Target, Gypsy retrotransposon integrase-like protein 1 from Plakobranchidae (possibly a single domain): MVPRVPLEKVPLVDFPFKRVALDIVGPINPPSEAGHRFILTLIDYATRYAEAVPLRKIDTETVAEALVDIYSRLGVPEEVLSDQGTQFMSDCMKEVCRLLGIK

Starting antibody Fv, numbered sequentially along each chain: VH: QVKLVESGGGVVQPGRSLRLSCEASGFNGRVYHDHWVRQAPGKGLEWVAVILSIDGGTYYADSVKGRFTISRDNSKNTVFMQMDSLRAEDTAVYYCHRIEYRRRSELHYWGQGTLVTVSS VL: DIQMTQSPSTLSASVGDRVTITCRASQSISNDLAWYQQKAGKAPKLLIYKASTLYSGVPSRFSGSGSETDFTLTISSLQPDDVATYYCQQTEEVPWTFGQGTKVEIK

This is the structural model for those sequences.
Amino acid sequence: MVPRVPLEKVPLVDFPFKRVALDIVGPINPPSEAGHRFILTLIDYATRYAEAVPLRKIDTETVAEALVDIYSRLGVPEEVLSDQGTQFMSDCMKEVCRLLGIK
Amino acid sequence: QVKLVESGGGVVQPGRSLRLSCEASGFNGRVYHDHWVRQAPGKGLEWVAVILSIDGGTYYADSVKGRFTISRDNSKNTVFMQMDSLRAEDTAVYYCHRIEYRRRSELHYWGQGTLVTVSS
Amino acid sequence: DIQMTQSPSTLSASVGDRVTITCRASQSISNDLAWYQQKAGKAPKLLIYKASTLYSGVPSRFSGSGSETDFTLTISSLQPDDVATYYCQQTEEVPWTFGQGTKVEIK
């Protein structure tokens, strides 16, 4: 018979990729050969796993497409922490929902 | 303590090669550029080359393009510069210069330099 | 390549004087300009980046201004510790280029 509960209590905070921190770093100089001047970084609080997506610019569409790419591989987090502007993040989240077909 | 330490300088004849190393310790930033900057004795600063952490992309000053190659070994936290076909005008102190990019800011670090002398 | 021309080449001033060093770019570099201080036998130290942003730990008597092609480093009250050579550098496009330097002395 196999026990159905963890052998020891797991810290109460996070499953992998439930809470993430999002930052946009840059502009970098010189840019990459493909013209990227910014890097979207996304760090999972639980595992400290990090994604880094180079961007040519930081507008709603470009950031949303990068987020969709990350989410399609890792899942959509429950909480995104960022100190980017509130309106900008709201616009990005709206675009993410549109690209993913609503949710 | 974060630091950069250059090595590999020395005295060589024209036409020969040297390989410079810049060992980074105490860093954990993810977005940074590593530059080489040189200074001929008694002269000003000259930018030489850069390698980007994000894609490994490289850029070179025209004066060294085709002769110098910047590269990185992440397992050793070390940036290299292979210098081939050295000329007398390459005589300089070579500095490693790291720029770490942050949200809204940059952090700059310099090594102490390593001397390369190219003479017959 | 973008040429950076510093002026003056050498500057001698008294402790407490206001010191101004200028840097002119051969074409617009927006605000992509850095100022460095270098003391004899030492690596350069960053003072200002993005034309006017004071680097952490740099005394507030240092300030930078300008944009496009004309830039200025100001030391509001020269101190003995400020004896050094100062360089501007454009960071708009590779190859990055430095001005020729300005040596600051106390008379």

All structures and binding outcomes here were predicted by computation rather than measured.

## Mutant 1

With heavy-chain Leu52 changed to Ile and Tyr101 to Thr, the predicted complex was far less stable than the starting one. Leu52, in CDR-H2, had rested against target Pro30 and Ser32. Tyr101, in CDR-H3, had covered target Ile28 and hydrogen-bonded to the backbone of Asn29. Threonine's shorter reach may have mattered, but the mutant could not be placed reliably on the target, and neither change was tested alone.

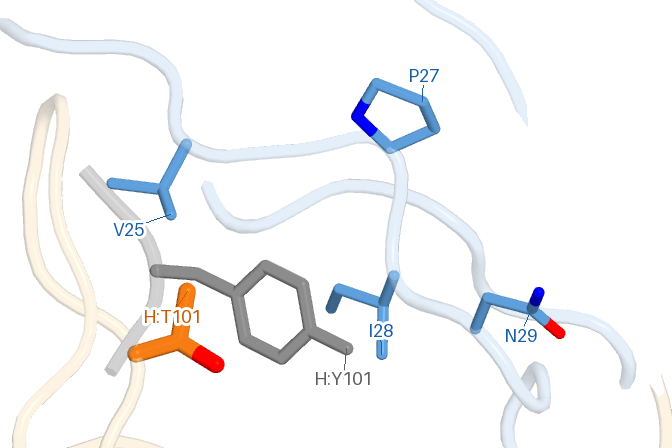
Heavy-chain Tyr101 to Thr near target Ile28 and Asn29, with the old side chain gray, the new one orange and the target blue. Throughout, dashed lines are the polar contacts of just the one model drawn; only those that persist from model to model count as bonds in the text.

## Mutant 2

After heavy-chain Tyr59 was changed to Glu, the complex was expected to form less readily. The tyrosine had lain against target Pro30 and hydrogen-bonded to the backbone of Pro31, whereas glutamate made no lasting contact. Aromatic rings pair well with proline, and a flexible, charged side chain was probably a poor substitute.

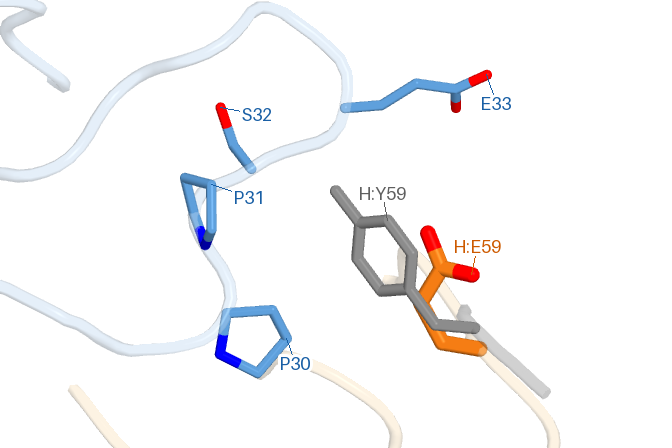
Heavy-chain Tyr59 to Glu beside target Pro30 and Pro31.

## Mutant 3

With heavy-chain Arg104 changed to Asp, the modelled binder held the target more firmly, and this became the best design so far. Arg104's salt bridge to target Asp83 disappeared, as did the one from heavy-chain Arg103 to target Asp23. In exchange, heavy-chain Asp104 and Arg102 formed backbone-to-backbone hydrogen bonds with target Gly26. Reversing a charge in this arginine-rich loop may have let it settle against the glycine, whose lack of a side chain allows a close approach.

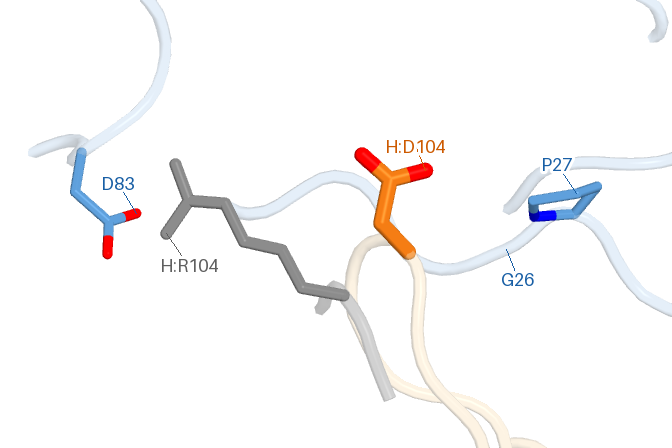
Heavy-chain Arg104 to Asp near target Gly26 and Asp83.

## Mutant 4

Changing heavy-chain Leu52 to Phe and Arg103 to Met sank the predicted affinity far below that of the best design so far. Leu52 had touched target Ser32, and Arg103 had kept its salt bridge to target Asp83. Methionine cannot supply that charge, and phenylalanine needs more room than leucine. With no dependable model of the complex, the cause remained open.

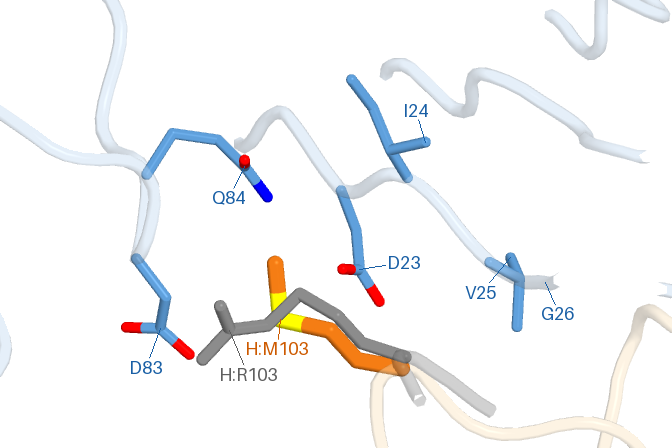
Heavy-chain Arg103 to Met near target Asp23 and Asp83.

## Mutant 5

With heavy-chain Val31 changed to Ile and His33 to Tyr, both in CDR-H1, computed binding came out much weaker. Position 31 kept target Ile39 but traded Val25 for Thr41. Tyr33 still lay along target Ile28 to Pro30, with its hydrogen bond moved from the Asn29 backbone to that of Pro30. Heavy-chain Arg103 regained target Asp23, but the backbone bonds to Gly26 vanished, suggesting that the added bulk shifted CDR-H3.

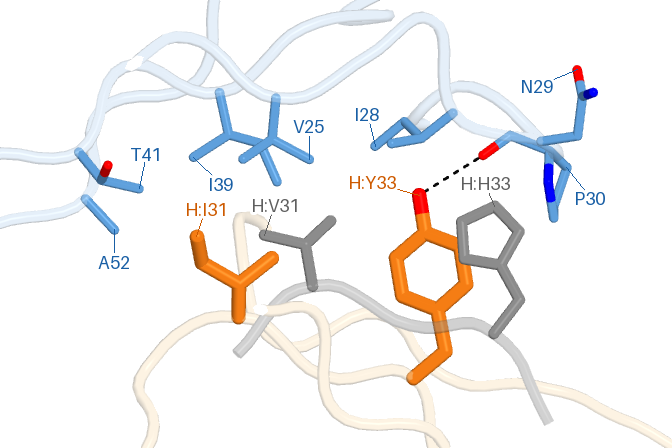
Heavy-chain Val31 to Ile and His33 to Tyr near target Val25, Pro30 and Ile39.

## Mutant 6

Heavy-chain Tyr101 to Trp produced looser predicted binding than the best design so far. Tyrosine had touched target Pro27 and Ile28 and hydrogen-bonded to the Asn29 backbone; tryptophan lay against Ile28 and Asn29 without that bond. The Gly26 bonds were also lost, along with a backbone hydrogen bond from light-chain Thr91 to target Asn29. In this setting, the larger ring seemed to disturb its neighbours.

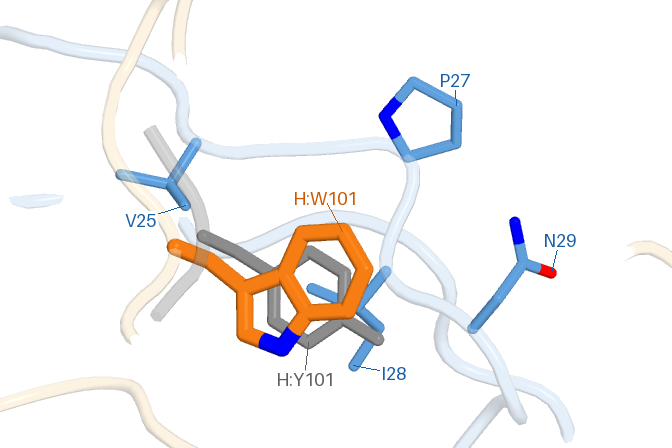
Heavy-chain Tyr101 to Trp beside target Pro27, Ile28 and Asn29.

## Mutant 7

Once the binder acquired heavy-chain Arg30 to Ile and Val50 to Trp, the predicted complex was more stable, and both changes were carried forward. Arg30 had only grazed target Ala50, while isoleucine settled onto Thr41 and Ala50, a strand surface that plausibly suited a compact, nonpolar side chain. Trp50 met target Pro30, as valine had.

Heavy-chain Leu52 gained target Ile28, and heavy-chain Ile54 gained target Ala52. Heavy-chain His33 lost target Ile28, and heavy-chain Tyr59 lost its hold on target Pro30 and Pro31. The improvement could not be assigned to either change alone.

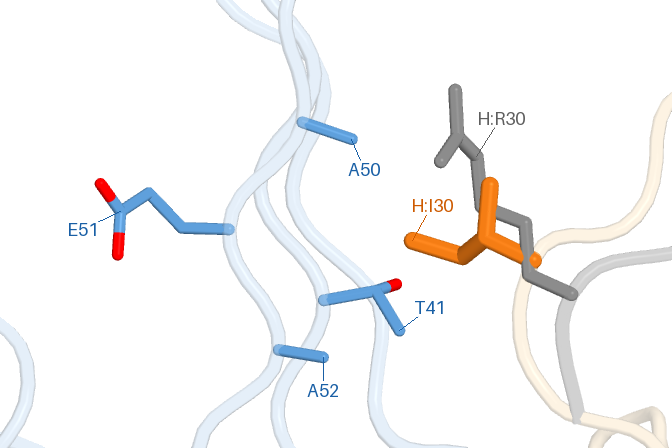
Heavy-chain Arg30 to Ile beside target Thr41 and Ala50.

## Mutant 8

After heavy-chain Thr58 to His and Tyr101 to Trp, the complex was expected to form more readily, making this the best design so far. Thr58 had brushed target Glu33, and histidine found no consistent partner. Trp101 again gave up the hydrogen bond to target Asn29 while lying against Ile28 and Asn29, but this time the Gly26 bonds survived. Heavy-chain Ile30 also reached target Ile43, and heavy-chain His33 recovered target Ile28.

The contrast with mutant 6 suggested that tryptophan's effect depended on its surroundings, which now included heavy-chain Ile30, Trp50 and His58.

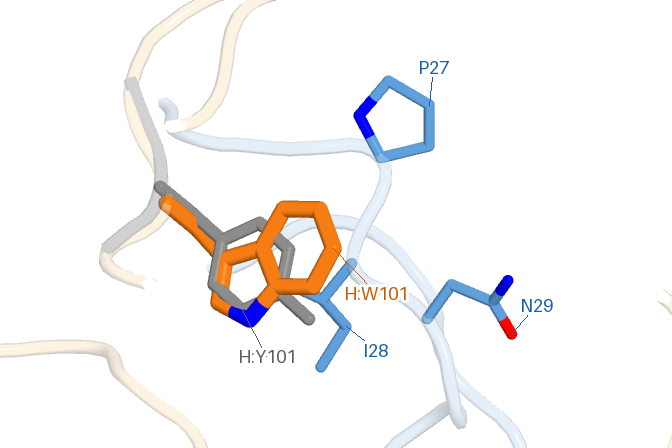
Heavy-chain Tyr101 to Trp near target Ile28 and Asn29.

## Mutant 9

With heavy-chain Val31 changed to Gly and light-chain Thr91 to Arg, the modelled binder held the target far less firmly. Valine had sat against target Val25 and Ile39, whereas glycine only skimmed Ile39. Arg91 kept the backbone bond to target Asn29. Heavy-chain Ile30 slid from target Ile43 toward Ala52, which heavy-chain Ile54 lost. Uncovering the hydrophobic patch was a likely cost, though the arginine may have contributed.

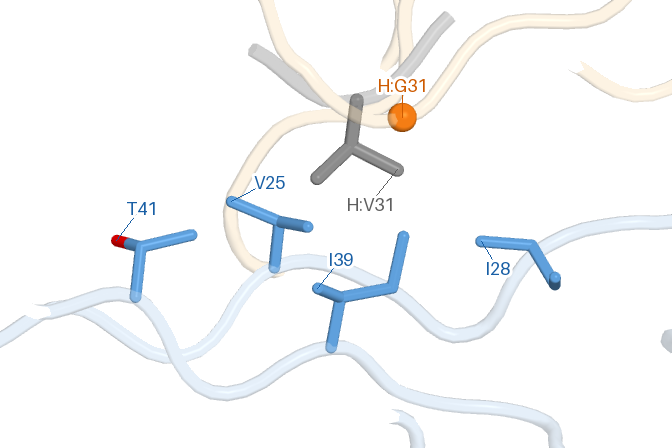
Heavy-chain Val31 to Gly near target Val25 and Ile39.

## Mutant 10

Changing heavy-chain Asp55 to Phe and Asp104 to Ser dropped the predicted affinity far below that of the best design so far. Asp55 had hydrogen-bonded to the backbone of target Glu33, despite their like charges. Phenylalanine instead lay against target Ile39 and Ala52 to Pro54, while heavy-chain Ile54 lost target Ala52. Ser104 no longer bonded to target Gly26. The new nonpolar contacts apparently did not repay these losses.

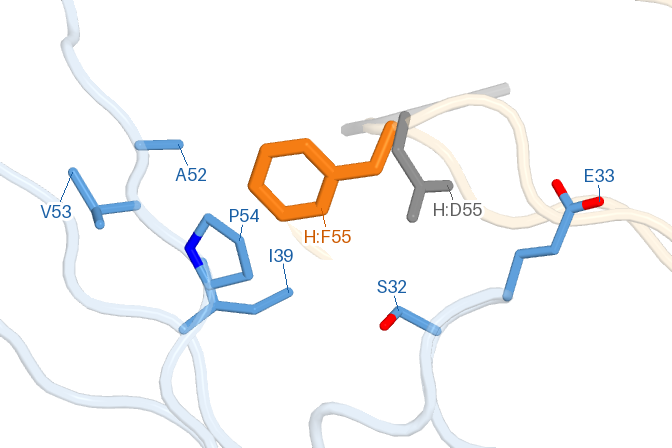
Heavy-chain Asp55 to Phe near target Glu33, Ile39 and Ala52.

## Mutant 11

With heavy-chain Val31 changed to Ile and Asp104 to Asn, computed binding came out weaker. Ile31 kept target Val25 and Ile39 and added Thr41, and Asn104 preserved the backbone bond to target Gly26. However, heavy-chain Ile30 lost target Ile43, and heavy-chain Ile54 lost target Ala52. The extra carbon may have disturbed a close fit, or the missing charge may have mattered.

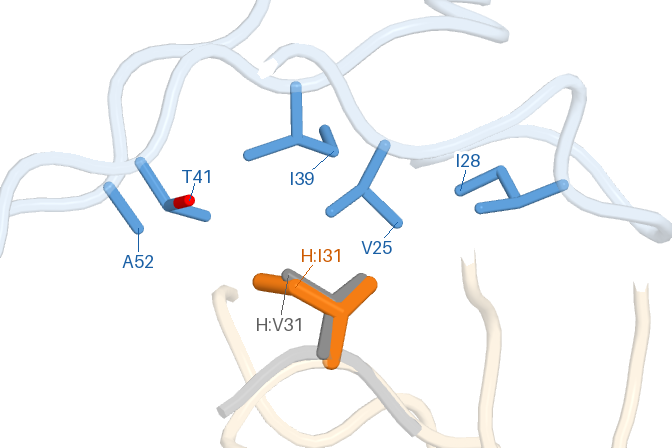
Heavy-chain Val31 to Ile beside target Val25, Ile39 and Thr41.

## Mutant 12

Heavy-chain Arg102 to His together with Arg103 to Phe produced much looser predicted binding. His102 made only glancing contact with target Val25 and Gly26, and neither it nor heavy-chain Asp104 retained a bond to Gly26. Phe103 lay against target Asp83 and Gln84 but could not form a salt bridge. Losing both kinds of polar anchor probably explained the decline.

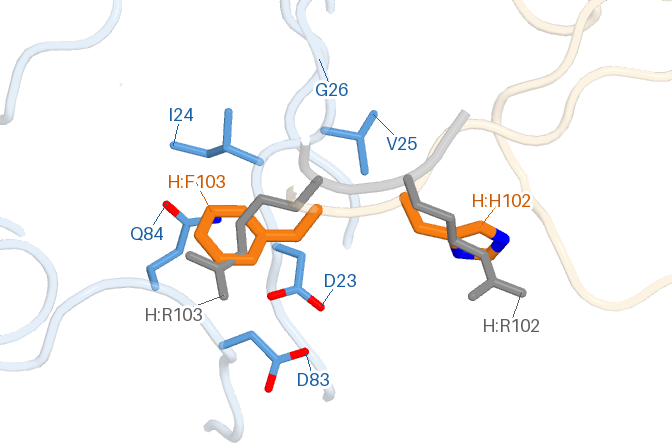
Heavy-chain Arg102 to His and Arg103 to Phe near target Gly26, Asp83 and Gln84.

## Mutant 13

With heavy-chain Arg102 changed to Lys and light-chain Thr91 to Leu, the predicted complex was less stable. Both positions kept their backbone bonds, to target Gly26 and Asn29 respectively. Yet heavy-chain Arg103 lost its salt bridge to target Asp83, and heavy-chain His33 lost target Ile28. The cost thus seemed indirect, and could have come from either change.

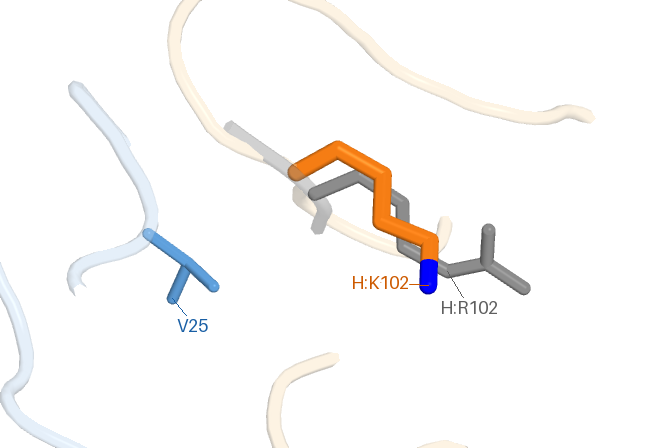
Heavy-chain Arg102 to Lys near target Val25.

## Mutant 14

After heavy-chain His33 to Tyr and Arg103 to Gly, the complex was expected to form less readily. Tyr33 traded target Ile28 for Asn29 and added a hydrogen bond to the Pro31 backbone. Gly103 gave up the salt bridge to target Asp83, bonding through its backbone to Asp23 and Gly26 instead. Heavy-chain Trp101 gained target Val25 and Pro27, but heavy-chain Arg102 and Asp104 let go of target Gly26. The new arrangement apparently offered less than the old.

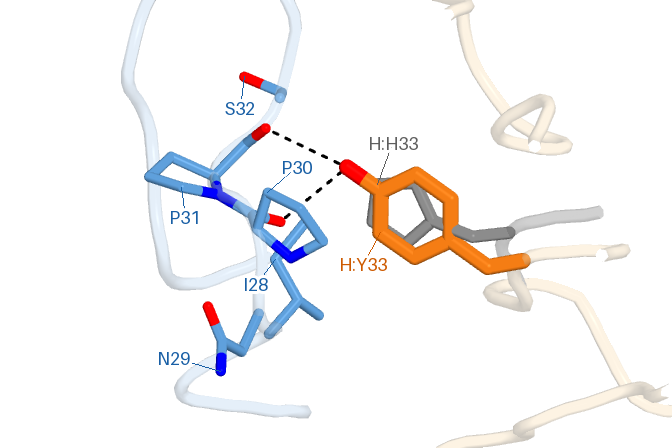
Heavy-chain His33 to Tyr beside target Ile28 to Pro31.

## Mutant 15

With heavy-chain Ile30 changed to Met and Arg102 to Leu, the modelled binder held the target far less firmly. Methionine kept target Thr41 and Ala50 but exchanged Ile43 for Ala52. Leu102 merely grazed target Val25, and both it and heavy-chain Asp104 lacked bonds to target Gly26. As in mutant 12, this suggested that the side chain at 102 helped position the loop's backbone.

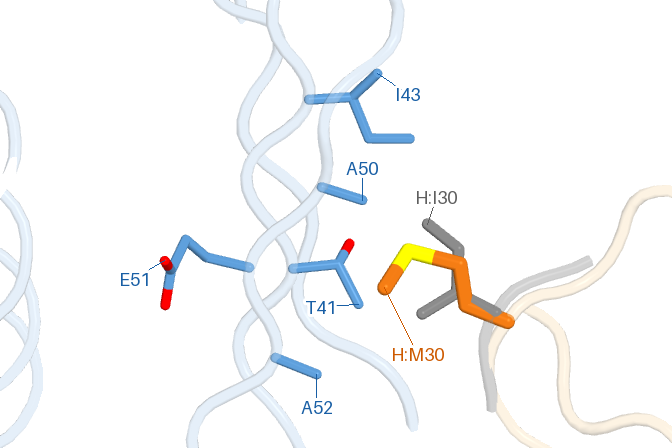
Heavy-chain Ile30 to Met near target Thr41, Ile43 and Ala52.

## What the predictions favored

The best design overall was mutant 8, carrying heavy-chain Arg30 to Ile, Val50 to Trp, Thr58 to His, Tyr101 to Trp and Arg104 to Asp. Its interface was modelled with confidence, and its predicted binding was far stronger than at the start.

Final sequence: VH: QVKLVESGGGVVQPGRSLRLSCEASGFNGIVYHDHWVRQAPGKGLEWVAWILSIDGGHYYADSVKGRFTISRDNSKNTVFMQMDSLRAEDTAVYYCHRIEWRRDSELHYWGQGTLVTVSS VL: DIQMTQSPSTLSASVGDRVTITCRASQSISNDLAWYQQKAGKAPKLLIYKASTLYSGVPSRFSGSGSETDFTLTISSLQPDDVATYYCQQTEEVPWTFGQGTKVEIK

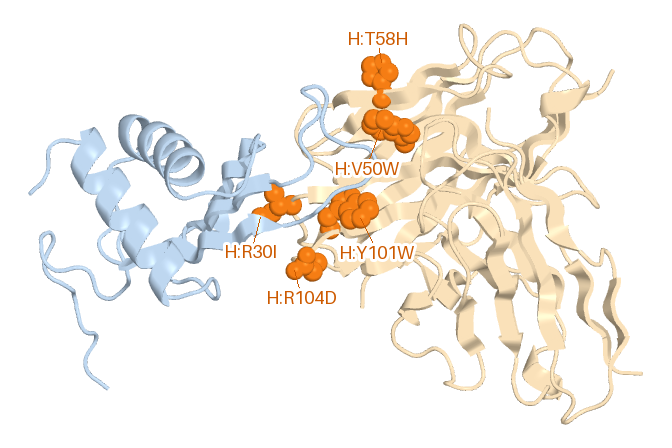
The final complex, with the target pale blue, the binder pale orange and the changed side chains as orange spheres.

On the target's strands, around Val25, Ile39, Thr41, Ile43, Ala50 and Ala52, the predictions favored branched nonpolar side chains: heavy-chain Ile30, Val31 and Ile54. The target's loop from Ile28 to Ser32 suited mainly rings, namely heavy-chain His33, Trp50 and Trp101 and light-chain Trp96, supported by heavy-chain Leu52.

The favored polar anchors were backbone bonds from heavy-chain Arg102 and Asp104 to target Gly26, and a salt bridge from heavy-chain Arg103 to target Asp83. Further hydrogen bonds joined heavy-chain Asp55 to the target's Glu33 backbone, and the light-chain Thr91 backbone to target Asn29.

The predictions argued against resizing heavy-chain Val31, enlarging His33 or replacing Leu52, Arg102 or Arg103, although each was tested only alongside another change. Above all, they disfavored gaining new contacts at the expense of the existing backbone bonds to target Gly26.